Engineer: The target is a homeodomain-like domain-containing protein from Actinomycetes: MSDADLSARIRSADPAVGLRAVGALHRLAEQVEAVHVELARAEGWSWEQIGDALGVSRQSIHAKYGKGR

The starting binder is an antibody Fv: VH: QVQLEQSGAEVKKPGSSVKVSCKASGPNSGFEVISWVRQAPGQGLEWMGRIITVRDKTNYAQKFQGRVTFTADKSTATSYMELRSLKSEDTAVYYCARYYFNPDGVSVSVWGLGTTVTVSS VL: DIVMTQSPLSLPVIPGEPASISCRSSQSLLDSDGDNALDWYLQKPGQSPQLLIYLASNRASGVPDRFSGSGSGTDFTLTISRVEAEDVGVYYCLQHLQHSSETFGGGTKLEIK

Predicted complex (target, then binder):
Amino acid sequence: MSDADLSARIRSADPAVGLRAVGALHRLAEQVEAVHVELARAEGWSWEQIGDALGVSRQSIHAKYGKGR
Amino acid sequence: QVQLEQSGAEVKKPGSSVKVSCKASGPNSGFEVISWVRQAPGQGLEWMGRIITVRDKTNYAQKFQGRVTFTADKSTATSYMELRSLKSEDTAVYYCARYYFNPDGVSVSVWGLGTTVTVSS
Amino acid sequence: DIVMTQSPLSLPVIPGEPASISCRSSQSLLDSDGDNALDWYLQKPGQSPQLLIYLASNRASGVPDRFSGSGSGTDFTLTISRVEAEDVGVYYCLQHLQHSSETFGGGTKLEIK
């Protein structure tokens, strides 16, 4: 799904279309987050540094990913 | 689901080099941390090092420093381990492995099937 | 480098009985976030290693709950509450406190008596 397609669906007057687009945005954000968290950890970033970059608490990000390496 | 496909078995003479490939397929194939681990016959697992493919950043176990080189080709999602100045003691199965987070934050461990390298005179 | 010492080297068991495997590190594996950077792997005969336990006590996806990990700092234990025939293989601990240098333990071979 292209960025242009997703942007158009966000502005749809049909709530079914708009809500599915919000769901797609959440899945995309989670995928991109997981990739960059992996990279940051491999580069030696602390959970605090990752949290600061994402705008969330260290506790929140550590709870989500602290079950893995 | 990520899968790691390794190149086939190799027979080498002492003093030569070997280059083993590891091709990743599946989601997130452009952002990979690949570890290399070997296992000599009847022996345990031995960590050789790792590469962050998109950054071309490597860490080598001290034992292999100066003899091993990890590289990656991002266009083919393929990582390589080259071991030089081979000795009979380098006879082993060489594995590539990846540890990554799925979108739910759960760690996933994936291993290749291994590449047998035999060094004999 | 951090030295990892496993015991025992060989562990014969009767199916249905518990088993316990020890791993000891030369320095603490506790990181600044309070996690122990210690994993357990099983390598079944003829197979690649598979992750069982990560960060000392967390079961990987699909691992039966008869496997559990415990310990902190320098002393770690993998426990199998009731050994099954499919559990045979070699168990390894792995320290990954810093990504620049990781170390496997020497392995523990679990055998059916």
């Amino acid at each position: 799904m292209s960025d242009a397609d997703l942007s158009a669906r966000i502005r749809s007057a049909d709530p079914a279309v708009g809500l599915r687009a919000v769901g797609a945005l959440h899945r995309l954000a989670e995928q991109v987050e997981a990739v960059h968290v992996e990279l940051a950890r491999a580069e030696g970033w602390s959970w605090e540094q990752i949290g600061d970059a994402l705008g969330v608490s260290r506790q929140s990000i550590h709870a989500k990913y602290g079950k893995g390496r | 689901q990520v899968q790691l496909e390794q190149s086939g078995a190799e027979v080498k003479k002492p003093g030569s080099s070997v280059k083993v490939s590891c091709k990743a397929s599946g989601p997130n194939s452009g952002f990979e941390v690949i570890s290399w681990v070997r296992q000599a016959p009847g022996q345990g697992l031995e960590w050789m090092g790792r590469i962050i493919t998109v950054r071309d950043k490597t860490n080598y176990a001290q034992k292999f420093q100066g003899r091993v080189t990890f590289t990656a080709d991002k266009s083919t999602a393929t990582s390589y381990m080259e071991l030089r100045s081979l000795k009979s003691e380098d006879t082993a199965v060489y594995y590539c492995a990846r540890y990554y987070f799925n979108p739910d934050g759960v760690s996933v461990s994936v291993w290749g099937l291994g590449t047998t390298v035999t060094v004999s005179s | 480098d951090i030295v990892m010492t496993q015991s025992p080297l060989s562990l014969p068991v009767i199916p249905g009985e518990p088993a316990s495997i020890s791993c000891r590190s030369s320095q603490s594996l506790l990181d600044s976030d309070g996690d122990n950077a210690l994993d357990w792997y099983l390598q079944k005969p003829g197979q690649s290693p598979q992750l069982l336990i990560y960060l000392a006590s967390n079961r990987a996806s699909g691992v039966p709950d008869r496997f559990s990990g415990s310990g902190s700092g320098t002393d770690f234990t993998l426990t199998i509450s009731r050994v099954e025939a499919e559990d045979v293989g070699v168990y390894y601990c792995l320290q990954h406190l810093q990504h620049s240098s990781e170390t496997f333990g020497g392995g523990t071979k679990l055998e059916i008596k």

Where does it sit?

Analyst: Against the target's helical stretch from E30 to E43, residues near W47 and H62, and the tail K67, G68 and R69. Binder residues carry VH or VL and are numbered sequentially along each chain; unprefixed residues are the target's. All structures and binding effects here are computed, not measured.

Engineer: The first trial is VH V54I + VH Y100R. In CDR-H2, VH V54 rests on L39; in CDR-H3, VH Y100 grazes E38. How does predicted binding shift, if at all?

Analyst: Downward. The complex has no reliable pose, so contacts cannot explain the drop.

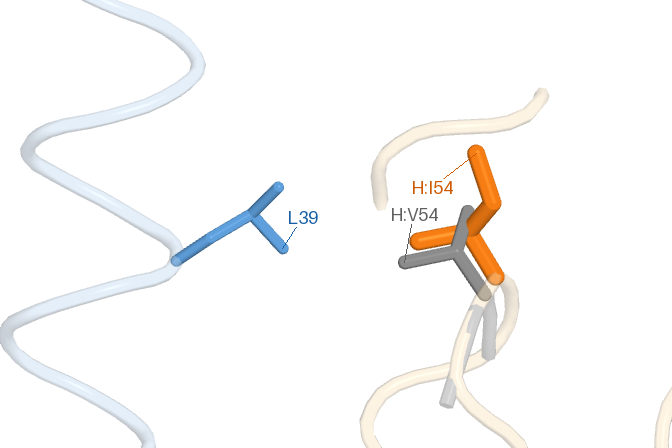
VH V54I beside target L39, with the old side chain gray, the new one orange and target residues blue. Here and below, any dashes link polar atoms that lie close in one sampled model; the text counts only contacts that most of the models share.

Engineer: VH R55H + VH R98F changes arginines that form salt bridges with E43 and E38, respectively. Gain or loss?

Analyst: Seemingly a loss of predicted binding, again without a dependable pose. Removing two positive charges from this acidic helix is a plausible cause.

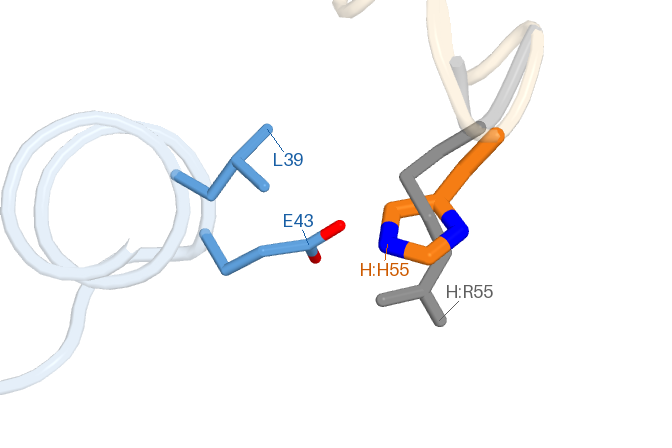
VH R55H with target L39 and E43.

Engineer: VH V33 brushes E38 and A42, VH G105 brushes K64 and Y65, and VL L94 brushes R69. Does VH V33N + VH G105I + VL L94Y weaken the binder?

Analyst: Yes, it is predicted to be far weaker, and its placement is uncertain. These residues may shape the loops, but no single culprit emerges.

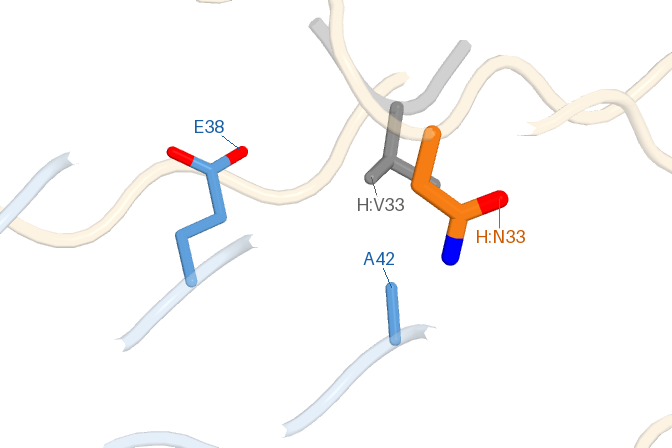
VH V33N with target E38 and A42.

Engineer: VH E32, in CDR-H1, only skims E38. Framework residue VL Y54 lies against K67 and G68 and hydrogen-bonds to the K67 backbone. How does VH E32N + VL Y54L look?

Analyst: Promising: predicted binding improves greatly, making this the working design. VH N32 hydrogen-bonds to E38 and packs against E38 and L39. VL L54 keeps the G68 contact, while VL L55 reaches G68 and VL N58 takes over the K67 backbone bond. Removing an acid beside E38 and making room for the tail could both help.

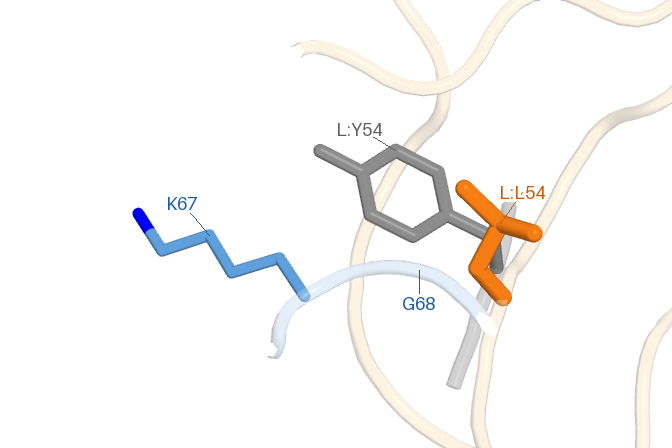
VL Y54L with target K67 and G68.

Engineer: Next is VH R55Y + VH Y99H + VL L54Y. The old residues bridge to E43, rest on R69 and touch G68, respectively. Which way does binding move?

Analyst: Sharply downward in the prediction. VH H99 adds a hydrogen bond to R69, but VH Y55 merely leans on E43. VL Y54 regains its old contacts, while VL L55 and VL N58 lose theirs. The missing salt bridge and rearranged tail contacts are likely costs.

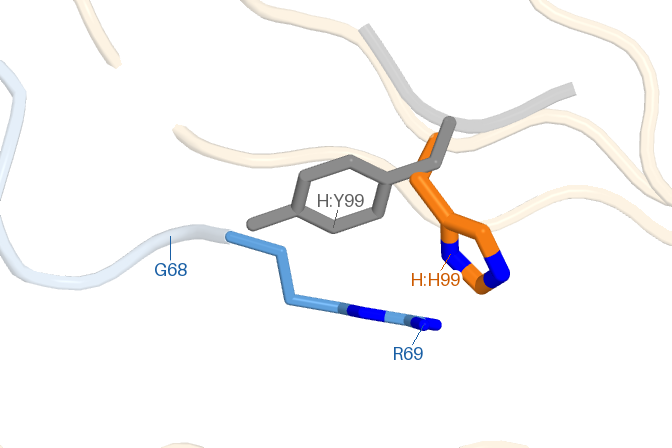
VH Y99H with target G68 and R69.

Engineer: Is VH V54K + VH R55K a gain or a loss? The valine contacts L39, and the arginine pairs with E43.

Analyst: A predicted gain, and both mutations join the working design. VH K55 keeps the salt bridge and packs against E43, although VH K57 loses its bridge there. VH K54 hardly reaches V35 and L39, and VL Y41 gains a hydrogen bond to R69. Extra positive charge may suit the acidic helix.

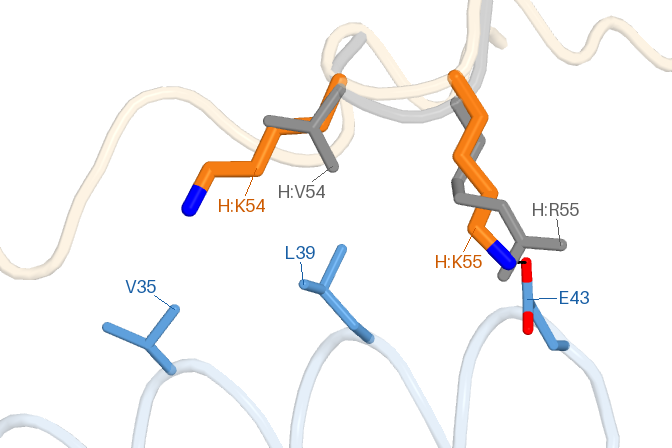
VH R55K + VH V54K with target V35, L39 and E43.

Engineer: Besides that glancing VH K54, there is VH F101, which lies against V37, E38, Y65 and G68. Does VH K54V + VH F101T weaken binding?

Analyst: Yes, in the model. VH V54 recovers L39, but VH T101 holds only Y65. Threonine is probably too small to span the two helices, though undoing the lysine may also matter.

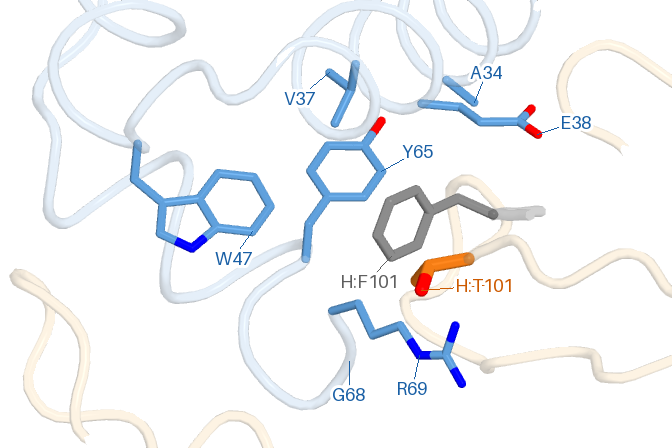
VH F101T with target A34, V37, E38, W47, Y65, G68 and R69.

Engineer: VH Y99 packs against R69 and bonds to its backbone, VH Y100 grazes E38, and VL D35 hydrogen-bonds to H62. How does VH Y99R + VH Y100F + VL D35E look?

Analyst: Poor; computed binding deteriorates. VL E35 keeps H62 and adds an R41 salt bridge and a W47 hydrogen bond. But VH R99, like VH F100, only brushes E38, and VL D39 and VL Y41 lose their bonds to R69. Loosening the hold on R69 seems to outweigh the additions.

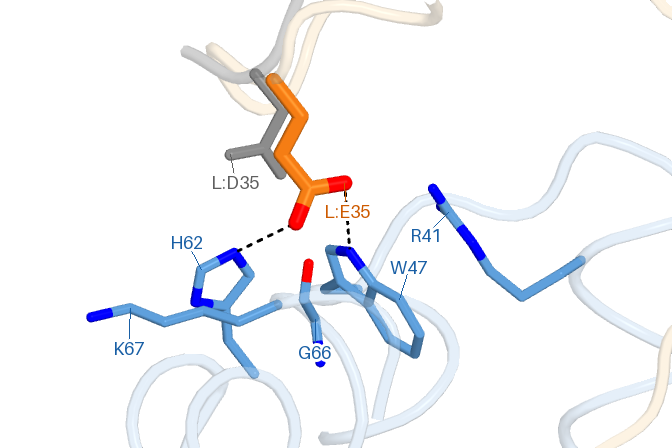
VL D35E with target R41, W47, H62, G66 and K67.

Engineer: VH S107 skims G68, VL L55 contacts K67 and G68, and VL H96 rests on R69. How does binding shift with VH S107P + VL L55V + VL H96F?

Analyst: Upward, as predicted, so the working design takes all three. VH P107, VL V55 and now VH Y99 sit against G68, and VL F96 against R69. The VH K57 bridge to E43 returns. Glycine has no side chain, so compact nonpolar neighbors may fit closely against its backbone; the credit cannot be divided.

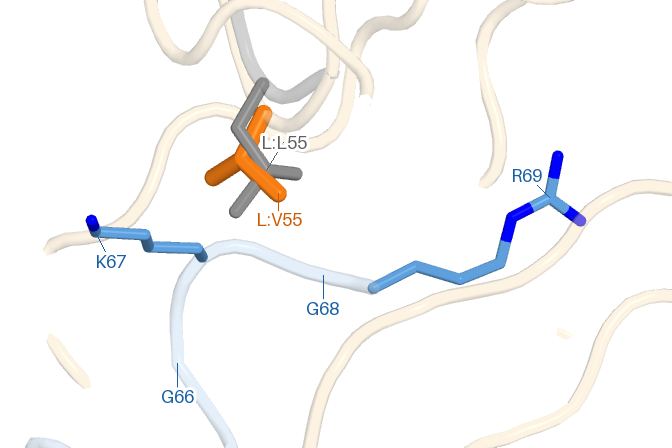
VL L55V with target G66, K67, G68 and R69.

Engineer: VH G30 has no lasting target contact. VH Y99 covers G68 and R69 and bonds to the R69 backbone. Gain or loss for VH G30D + VH Y99F?

Analyst: Seemingly neither; a predicted wash, so the working design stays. VH D30 finds no steady partner. VH F99 keeps the packing without the hydrogen bond, suggesting that the hydroxyl is dispensable.

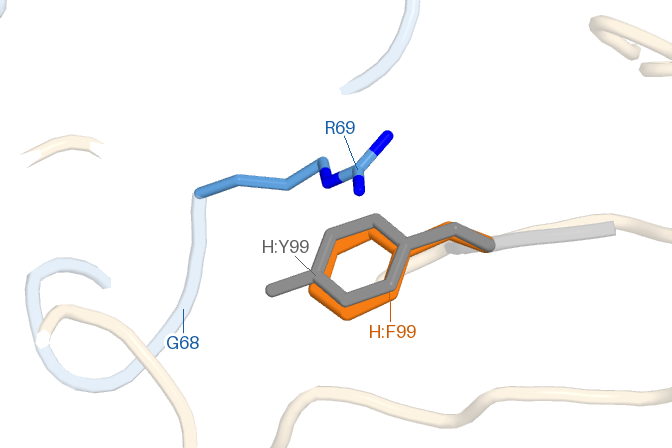
VH Y99F with target G68 and R69.

Engineer: VH N28 grazes Q31. VL H99 touches R41, A42 and R69 and bonds to the R41 backbone. Is VH N28F + VL H99K a weaker binder?

Analyst: No, expected binding is about unchanged, and neither mutation is kept. VH F28 settles on Q31, while VL K99 contacts A42 and G44, giving up R41 and R69. The changes may offset each other.

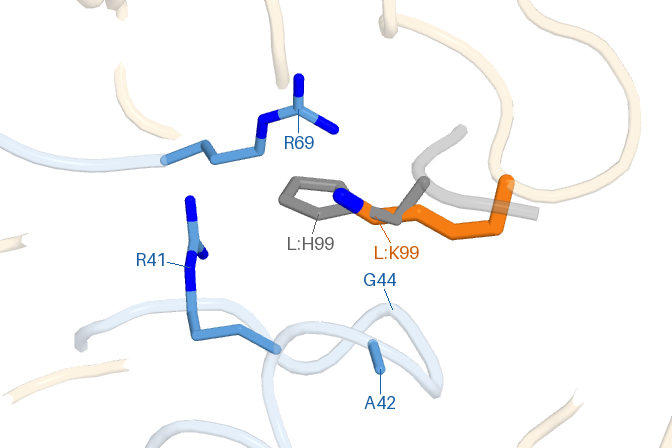
VL H99K with target R41, A42, G44 and R69.

Engineer: VH I52 lies on A42 and E43, and VL D39 forms a salt bridge with R69. How does VH I52P + VL D39Q look?

Analyst: Poor, with lower predicted binding. VH P52 only skims L39, and VL Q39 only skims R69. VH R50 loses its bond to the A42 backbone and sits near the like-charged R69. Lost packing and lost charge pairing probably both contribute.

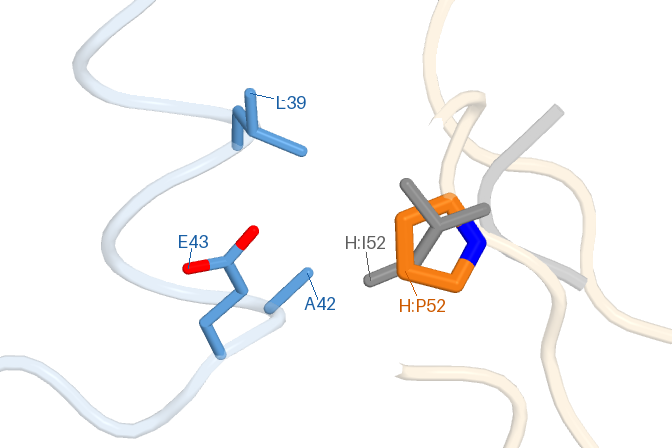
VH I52P with target L39, A42 and E43.

Engineer: VH P103S + VL D39R changes that same aspartate, plus a proline that contacts E30 and Q31 and makes a backbone bond to K64. How does binding shift?

Analyst: Steeply downward, by computation. VH S103 keeps the packing but loses the K64 bond. VL R39 just brushes G68. Replacing R69's acidic partner with a positive charge is the likelier cause.

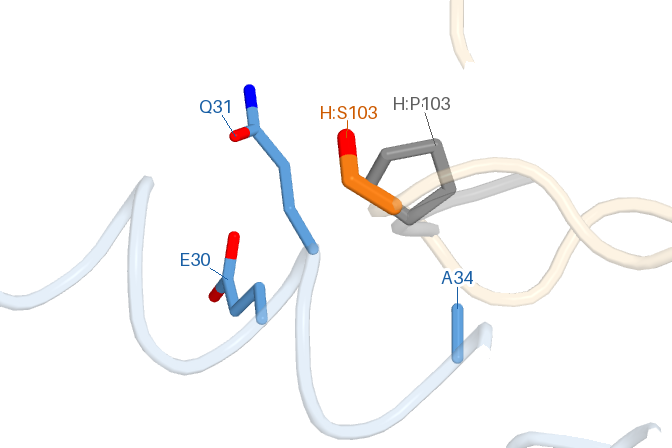
VH P103S with target E30, Q31 and A34.

Engineer: VH Y99Q + VH P103Q replaces the tyrosine on G68 and R69 and the proline at E30, Q31 and K64. Gain or loss?

Analyst: Predicted to be roughly neither, and it is not carried forward. VH Q99 retains R69 packing and VH Q103 retains Q31. The K64 bond disappears here too, which points further toward VL D39R in the previous trial.

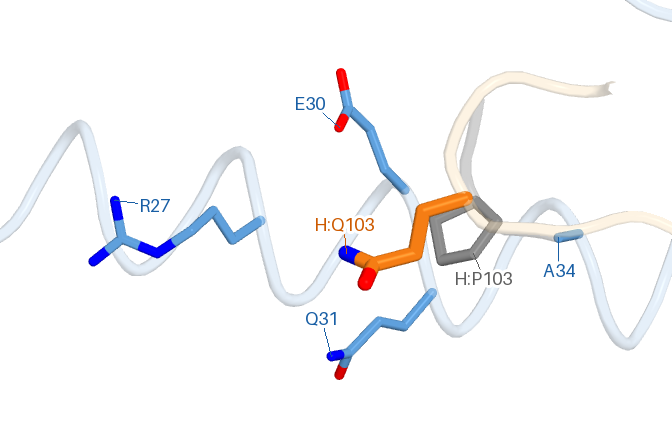
VH P103Q with target R27, E30, Q31 and A34.

Engineer: VL V55 touches G68, and VL F96 lies against R69. Does VL V55L + VL F96S weaken binding?

Analyst: Yes, modelled binding is weaker. VL L55 reaches G68 and R69, but VL S96 hardly meets R69. Losing the ring beside that arginine plausibly hurts, though the leucine may share the blame.

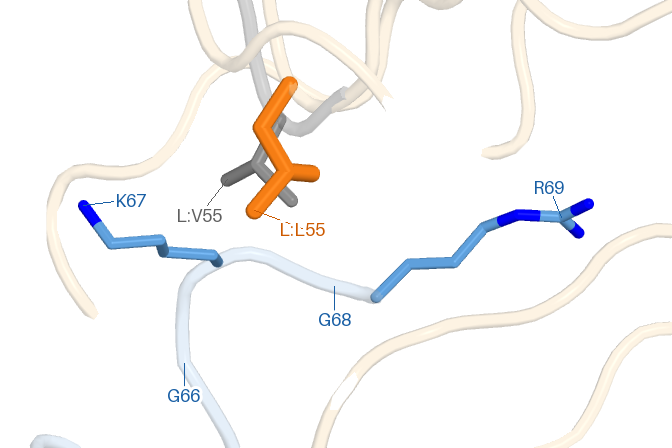
VL V55L with target G66, K67, G68 and R69.

Engineer: Which design is best overall?

Analyst: The one carrying VH E32N + VH V54K + VH R55K + VH S107P and VL Y54L + VL L55V + VL H96F. It has a confident modelled interface and is predicted to bind far better than the start.

Its sequence is: VH: QVQLEQSGAEVKKPGSSVKVSCKASGPNSGFNVISWVRQAPGQGLEWMGRIITKKDKTNYAQKFQGRVTFTADKSTATSYMELRSLKSEDTAVYYCARYYFNPDGVPVSVWGLGTTVTVSS VL: DIVMTQSPLSLPVIPGEPASISCRSSQSLLDSDGDNALDWYLQKPGQSPQLLILVASNRASGVPDRFSGSGSGTDFTLTISRVEAEDVGVYYCLQFLQHSSETFGGGTKLEIK

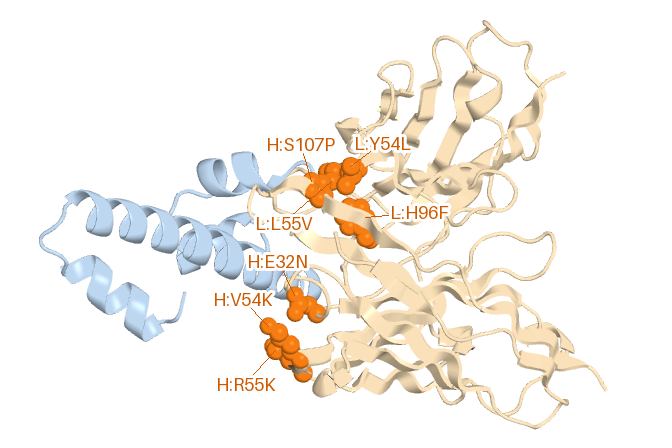
The whole final complex, with the target pale blue, the binder pale orange and side chains that differ from the start as orange spheres.

Engineer: What does this target want from a binder?

Analyst: Since the mutations come in groups, individual preferences are inferences. Along the acidic helix, the predictions favor positive partners, VH R98 for E38 and VH K55 and VH K57 for E43, with neutral, polar VH N32 beside E38 and nonpolar VH I52 on A42. They favor a large aromatic, VH F101, between V37 and Y65.

At the tail, they favor compact nonpolar residues around G68, namely VH P107 and VL V55, and leucine over tyrosine at VL 54. R69 appears to want the acids VL D39 and VL E102, a ring at VL 96, and packing from VH 99, where tyrosine, phenylalanine and glutamine all serve.

They disfavor stripping positive charge from the acidic helix's partners, shrinking VH F101 or VL F96, and neutralizing or reversing VL D39.